The target is an AraC effector-binding domain-containing protein from Paracoccaceae, and the sequence shown may be just one domain of it. The site combines a helical stretch with the loops around it. The binder is a 63-residue minibinder that faces this site mainly with its first and third helices.

Target sequence: MISEVTIHELPKVRLVGLLHRGAYAKLGDTFDRLSAMFEEGALWSYVSDAAAIGHDNPRVTPVDQLRAHACFVVTNEFPMQAPLEEHVYPAGRYAVMEVKGSYDLLSDAYRMLFEEWYPSSGETYRGPAAYEVYLNDPSQVAENDLLTEIRIPLAGGTDAG

Starting binder: MTEAERRARVVDRLDIALDYLLPPEDAERIKAALRARGAEPGTTEADLIELYKRLYREAEARR

This is the structural model for those sequences.
């Protein structure tokens, strides 16, 4: 199930992760490398969720050119270290879409968001790229119970209330 | 705000998303089309939204 788009005020979010090149179906390989780094560095106490940033639209970008980041959401105290890359999403207004079910639904959710909702929304997208947060673990829940939240930063709203 | 200014703001808003949705060649082609249509007197916001959706679908279909 794919929710309607809602607008929320969200706090600052820090994503820390590794660049992934190639098929997004292989993103788990990059998450494995990232997880090994967090285990070796004893960094798990900083982590709340897994997340990803898809930089390229898989419907139009050749698979060998796809770029993403496999990330964890971390606290403000997280100590940055190479080769990790940081992506900071400022506090502010976000368009939010919740997806319950298979990760195969995510392509349709992004299309609905950017092709259908955004043009008619009256809102202005403000970078950085959309990101998705994985709210539960596929090893611990049935596929139909997977929860993913897509978040897109929007301009405005701070002084206007 | 004038109608031309309002149309330009709609075009600017749509242009921002295209860089995340499409390869640069396709994104720039669609932005140019939106800008040209937005400059035409009588064009409505709905006209621009429909053009955005059509050109986006056409770019995907070419893949």

Every structure and outcome here is computed, and none comes from an experiment. All swaps are in the binder, and each trial is compared with the baseline, the best design so far.

## Trial 1

Which direction does binding move with p.Arg13Leu, p.Tyr56Asn and p.Arg57Phe? Sharply downward, in the prediction.

In the baseline, binder Arg13 hydrogen-bonds to the target backbone at Tyr118, Pro119 and Glu123. Binder Tyr56 rests against target Glu115, which forms a salt bridge with binder Arg57. Leucine cannot donate those side-chain bonds, and phenylalanine has no charge. The variant has no reliable placement, so these losses are only plausible causes.

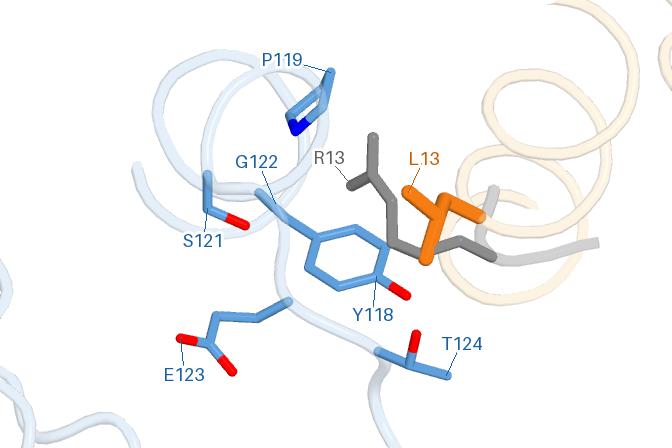
The p.Arg13Leu swap near target Tyr118, Pro119 and Glu123, with the old side chain gray, the new one orange and target residues blue. Throughout, dashed lines are the polar contacts of just the one model drawn; the description keeps to bonds found in a majority of the models.

## Trial 2

Could you tell me whether p.Arg63Val tends to improve or spoil binding? It seems to do neither in the model.

Arginine at the binder's tail lies against target Val60, while valine touches both Val60 and Arg59. The charge appears dispensable here. The baseline stays.

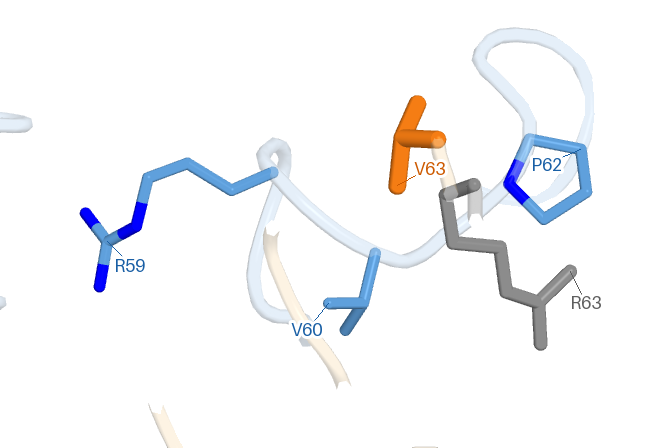
The p.Arg63Val swap beside target Arg59 and Val60.

## Trial 3

What do p.Arg13Lys, p.Ala46Glu and p.Tyr52Phe do to binding? They are predicted to strengthen it.

On helix 1, lysine keeps the bonds to the target backbone and adds one to target Ser121. On helix 3, phenylalanine gives up tyrosine's bond to the backbone of target Phe114 but packs against Glu115 as well as Pro119. Binder position 46 makes no lasting contact either way. The credit is shared, and all three swaps enter the baseline.

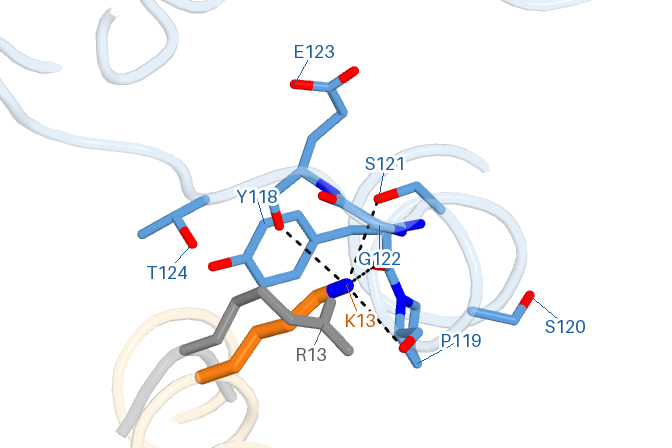
The p.Arg13Lys swap among target Tyr118, Pro119, Ser121 and Glu123.

## Trial 4

What is the verdict on p.Tyr20Met, p.Pro23Leu and p.Tyr56Asp: a help, a hindrance, or neither? A hindrance to predicted binding.

Methionine keeps contact with target Phe114 and trades Tyr110 for Tyr125. Leucine, like the loop proline it replaces, touches target Val60. Aspartate loses tyrosine's hydrogen bond to target Asn57 and pairs with Arg111, but also puts a negative charge near Glu115. That repulsion may contribute, and the swaps are dropped.

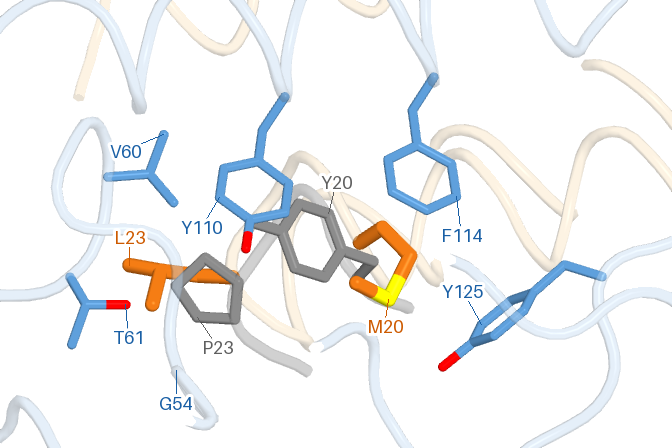
The p.Tyr20Met and p.Pro23Leu swaps with target Val60, Tyr110, Phe114 and Tyr125.

## Trial 5

Is it true that p.Tyr20Arg leaves binding unaffected? No, binding is expected to rise.

The binder's tyrosine on helix 1 lies against target Tyr110 and Phe114. Arginine keeps Phe114 and reaches Tyr125, both packing and hydrogen-bonding there. A long side chain with a polar tip can do both jobs, which may explain the gain in this setting. Arg20 joins the baseline.

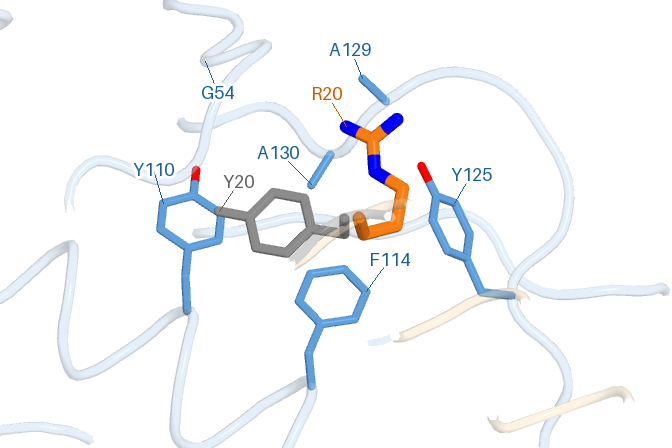
The p.Tyr20Arg swap among target Tyr110, Phe114 and Tyr125.

## Trial 6

Which way does binding move with p.Lys13Arg, p.Ile16Val and p.Arg20Tyr? Downward, as modelled.

Binder Arg13 lacks lysine's bond to the backbone of target Glu123, and the smaller Val16 still touches target Tyr125. Binder Tyr20 bonds to the backbone of target Gly54 instead of to Tyr125. Undoing the previous gain probably accounts for part of the drop. The baseline stands.

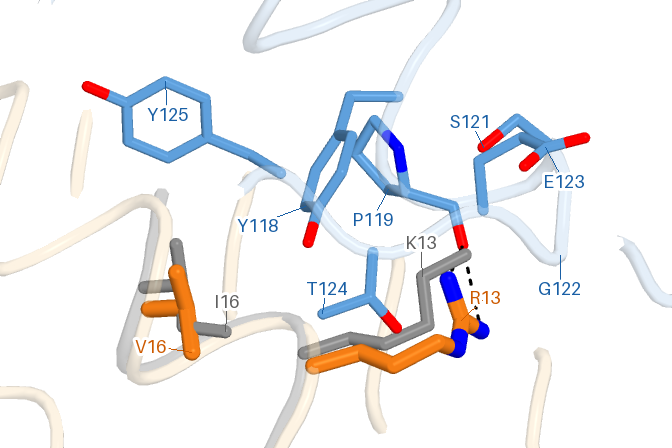
The p.Lys13Arg and p.Ile16Val swaps near target Tyr118, Glu123 and Tyr125.

## Trial 7

Would you say p.Lys13Ser, p.Arg20Trp and p.Arg57Lys improve or spoil binding? They spoil it badly in the prediction.

The short serine still bonds to target Tyr118 and Glu123, but no longer to Pro119. Tryptophan packs against target Asn57, Tyr110 and Phe114, abandoning Tyr125. Binder Lys57 only grazes target Glu115, where arginine made a salt bridge, so keeping the charge does not preserve the pairing. None of these swaps is kept.

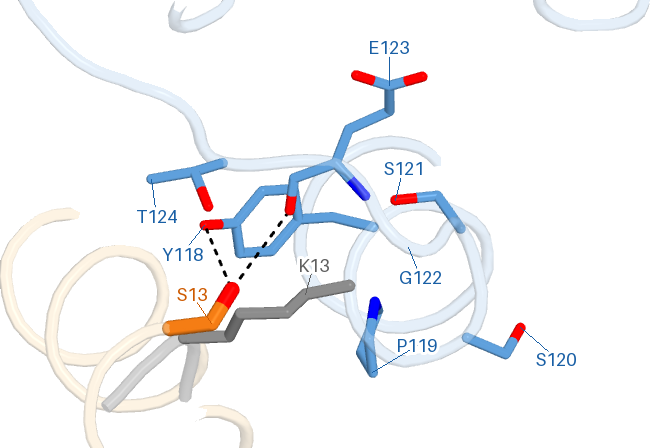
The p.Lys13Ser swap beside target Tyr118, Pro119 and Glu123.

## Trial 8

What do p.Ile49Tyr, p.Tyr56His and p.Glu60Lys do to binding? They greatly weaken predicted binding.

All three lie on helix 3. In the baseline, binder Ile49 fits against target Pro119 and Ser120, binder Tyr56 bonds to target Asn57, and binder Glu60 pairs with target Arg59. Tyrosine might crowd the first spot, and lysine might repel Arg59. The model finds no dependable arrangement to check this against, and the variant is set aside.

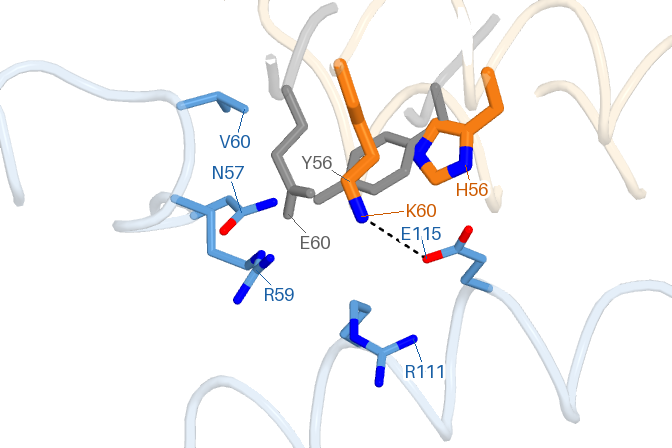
The p.Glu60Lys and p.Tyr56His swaps near target Asn57, Arg59 and Glu115.

## Trial 9

Are p.Lys13Pro, p.Ala17Val and p.Glu60Asp a help, a hindrance, or neither? A major hindrance, by computation.

Proline cannot supply lysine's hydrogen bonds and tends to disrupt helices. Valine adds bulk where binder Ala17 meets target Tyr118, and aspartate shortens the reach toward target Arg59. These remain possibilities, since the variant's position on the target is uncertain. The baseline is unchanged.

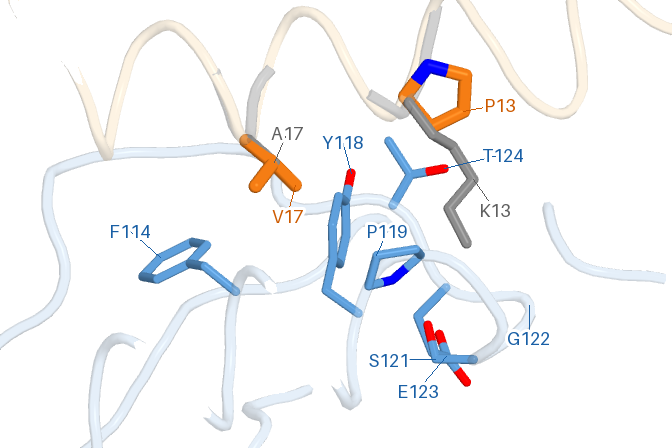
The p.Lys13Pro and p.Ala17Val swaps laid onto the earlier design's pose, near target Phe114, Tyr118 and Pro119.

## Trial 10

Is binding unaffected by p.Thr2Ser, p.Ile16Val and p.Glu60Val? No, it is expected to drop steeply.

Binder position 2 has no stable contact before or after, and binder Val16 keeps touching target Tyr125. Valine at binder position 60 retains the packing against target Arg59 and Val60 but cannot form the salt bridge. Elsewhere, some packing on target Phe114 and Glu115 disappears, suggesting a wider loosening. The swaps are discarded.

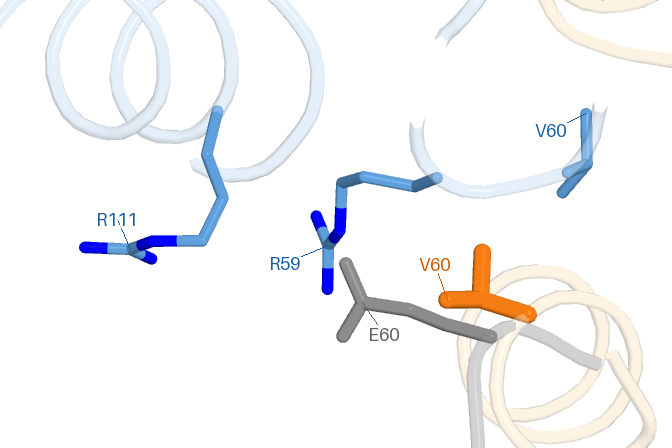
The p.Glu60Val swap beside target Arg59 and Val60.

## Trial 11

In which direction does p.Lys13Arg alone move binding? Downward, the model predicts.

Arginine keeps lysine's bonds to the target backbone and adds contact with target Gly122, Glu123 and Thr124. Binder Arg53 is not present at this stage, and Lys53 and Arg57 of the binder gain salt bridges to target Glu116. However, binder Arg20 leaves target Phe114, and binder Phe52 leaves target Glu115. That lost packing may outweigh the gains, though the contacts do not settle it. Lys13 stays.

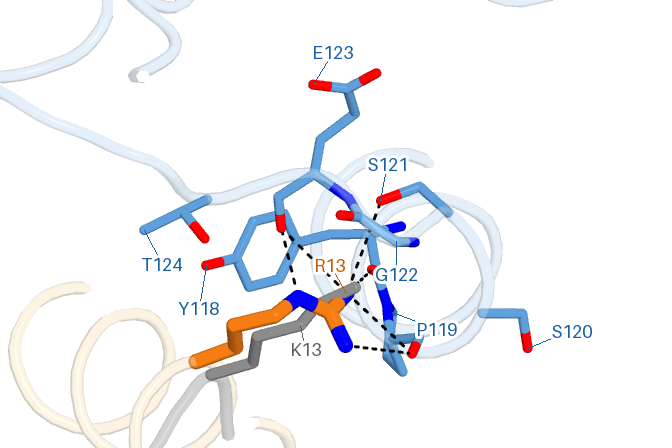
The p.Lys13Arg swap among target Tyr118, Gly122, Glu123 and Thr124.

## Trial 12

Could you say whether p.Ala17Ser, p.Arg20Tyr and p.Lys53Arg improve or spoil binding? They improve predicted binding.

Where alanine touched target Tyr118, serine packs on Phe114 and bonds to its backbone, adding a hydroxyl with little bulk. Binder Tyr20 leaves target Tyr125 for Asn57 and Tyr110 while keeping Phe114. Binder Arg53 bonds to the backbone of target Glu116, whereas lysine leaned on Glu115.

All three enter the baseline. Tyrosine trailed arginine in trial 5, so the best choice at position 20 may depend on its neighbors.

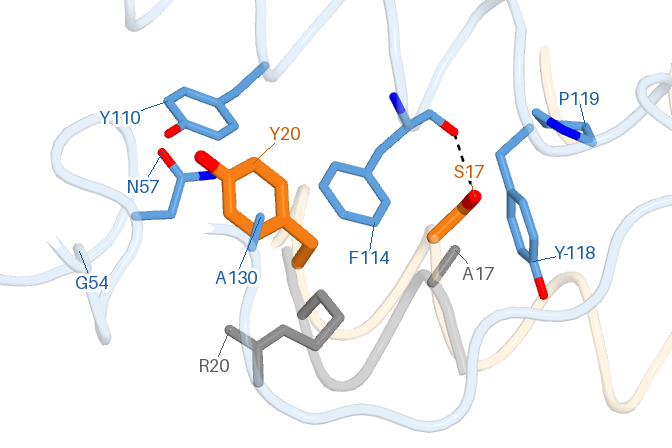
The p.Arg20Tyr and p.Ala17Ser swaps near target Asn57, Tyr110, Phe114 and Tyr118.

## Trial 13

What do p.Arg6Leu, p.Glu45Gln and p.Glu60Phe do to binding? They weaken it in the model.

None of these binder positions holds a steady contact in the current baseline, and the new Phe60 merely brushes target Arg59. Binder Ser17 loses its packing on target Phe114, but the contacts offer little explanation beyond that. The baseline remains.

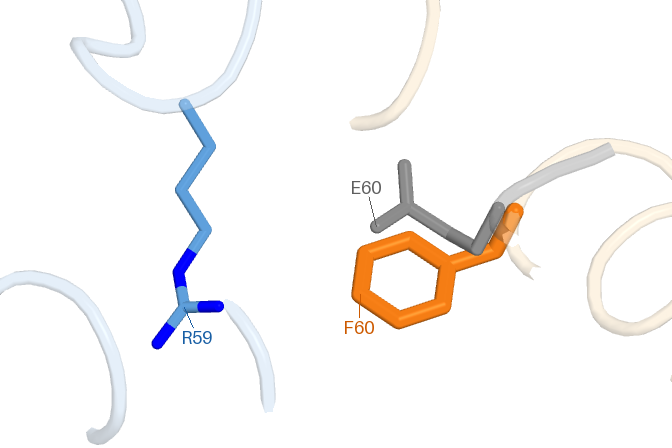
The p.Glu60Phe swap beside target Arg59.

## Trial 14

On this baseline, is p.Lys13Arg a help, a hindrance, or neither? Neither, really, for predicted binding.

Arginine bonds to the target backbone at Tyr118 and Pro119, giving up lysine's bonds to Ser121 and Glu123. It pairs with target Asp159, as binder Arg9 now does too. Binder Arg57 meanwhile loses its salt bridge to target Glu115, so gains and losses may cancel. Lys13 is retained.

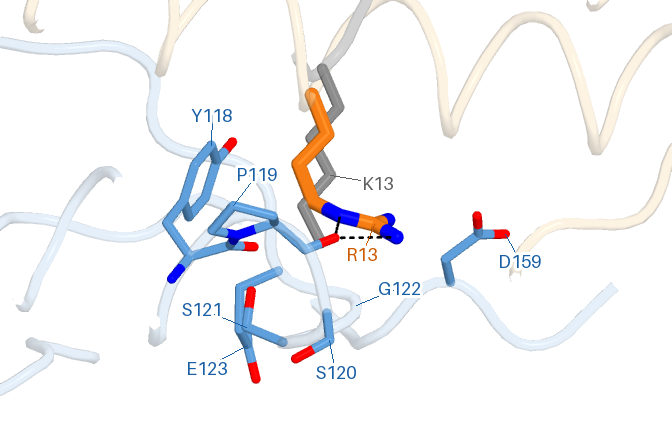
The p.Lys13Arg swap near target Tyr118, Pro119 and Asp159.

## Trial 15

Is it true that p.Lys13Arg, p.Leu14Val and p.Asp15Glu leave binding unaffected? No, computed binding rises.

Binder Arg13 again pairs with target Asp159, this time without the loss at Glu115. Binder Val14 touches target Pro119 as leucine did, and position 15 makes no persistent contact with either side chain.

Since arginine alone changed little, its companions probably matter. The smaller valine may let the helix settle, and glutamate generally suits helices better than aspartate. All three are carried forward.

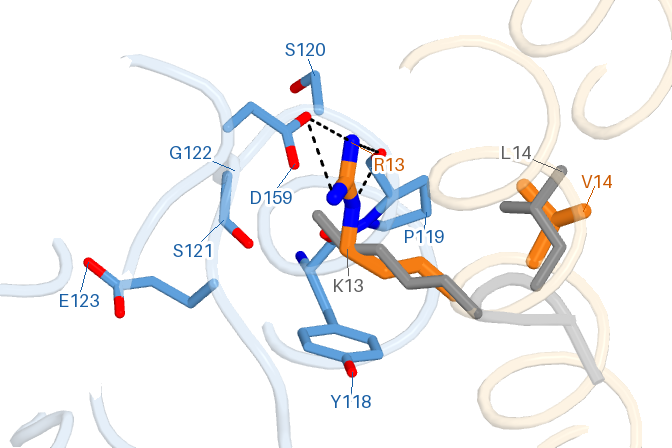
The p.Lys13Arg and p.Leu14Val swaps near target Tyr118, Pro119 and Asp159.

## Trial 16

Which direction does binding take with p.Met1Asn, p.Tyr20Met and p.Tyr56His? Downward, by prediction.

Asparagine loses the contact that the binder's first residue made with target Asp159. Binder Met20 keeps target Phe114 but trades packing on Asn57 and Tyr110 for Tyr125. Binder His56 still packs on target Glu115 and adds a hydrogen bond there, which apparently does not offset the other changes. The baseline holds.

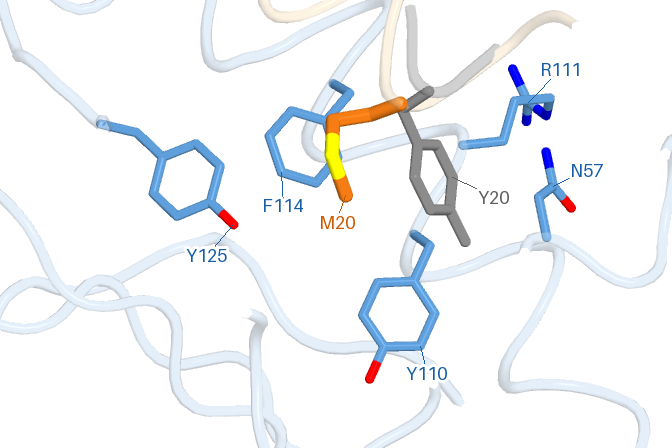
The p.Tyr20Met swap among target Asn57, Tyr110, Phe114 and Tyr125.

## What this target wants

The best design comes from trial 15 and is predicted to bind far better than the start. Its net swaps are p.Leu14Val, p.Asp15Glu, p.Ala17Ser, p.Ala46Glu, p.Tyr52Phe and p.Lys53Arg.

Final binder: MTEAERRARVVDRVEISLDYLLPPEDAERIKAALRARGAEPGTTEEDLIELFRRLYREAEARR

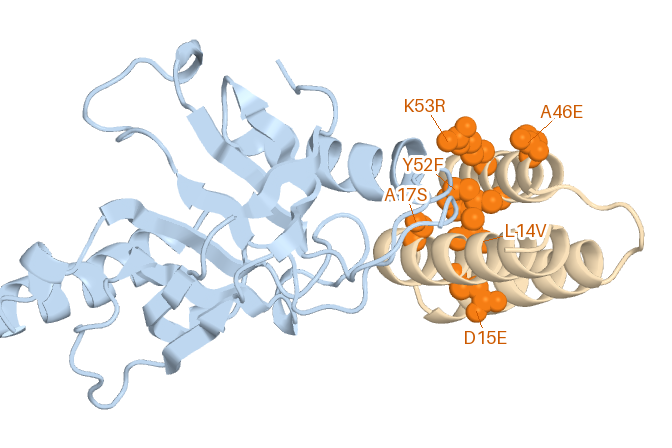
The whole final complex, with the target pale blue, the binder pale orange and side chains that differ from the start as orange spheres.

On binder helix 1, the predictions favor a long, positive hydrogen-bond donor at position 13, facing the target backbone at Tyr118 and Pro119. Whether lysine or arginine does better depends on the rest of the design. They also favor a small residue at 17, and tyrosine or arginine at 20, beside target Phe114. Nonpolar side chains at 14, 16 and 21 complete this face.

On binder helix 3, the favored designs put Ile49 and Phe52 against target Pro119, Arg53 toward Glu116, and Tyr56 and Arg57 at Glu115. They also keep binder Glu60, although its salt bridge does not persist.

The predictions argue against leucine, serine or proline at binder position 13, methionine or tryptophan at 20, and replacing binder Ile16, Tyr56, Arg57 or Glu60. These warnings all come from combined swaps, so each is tentative on its own.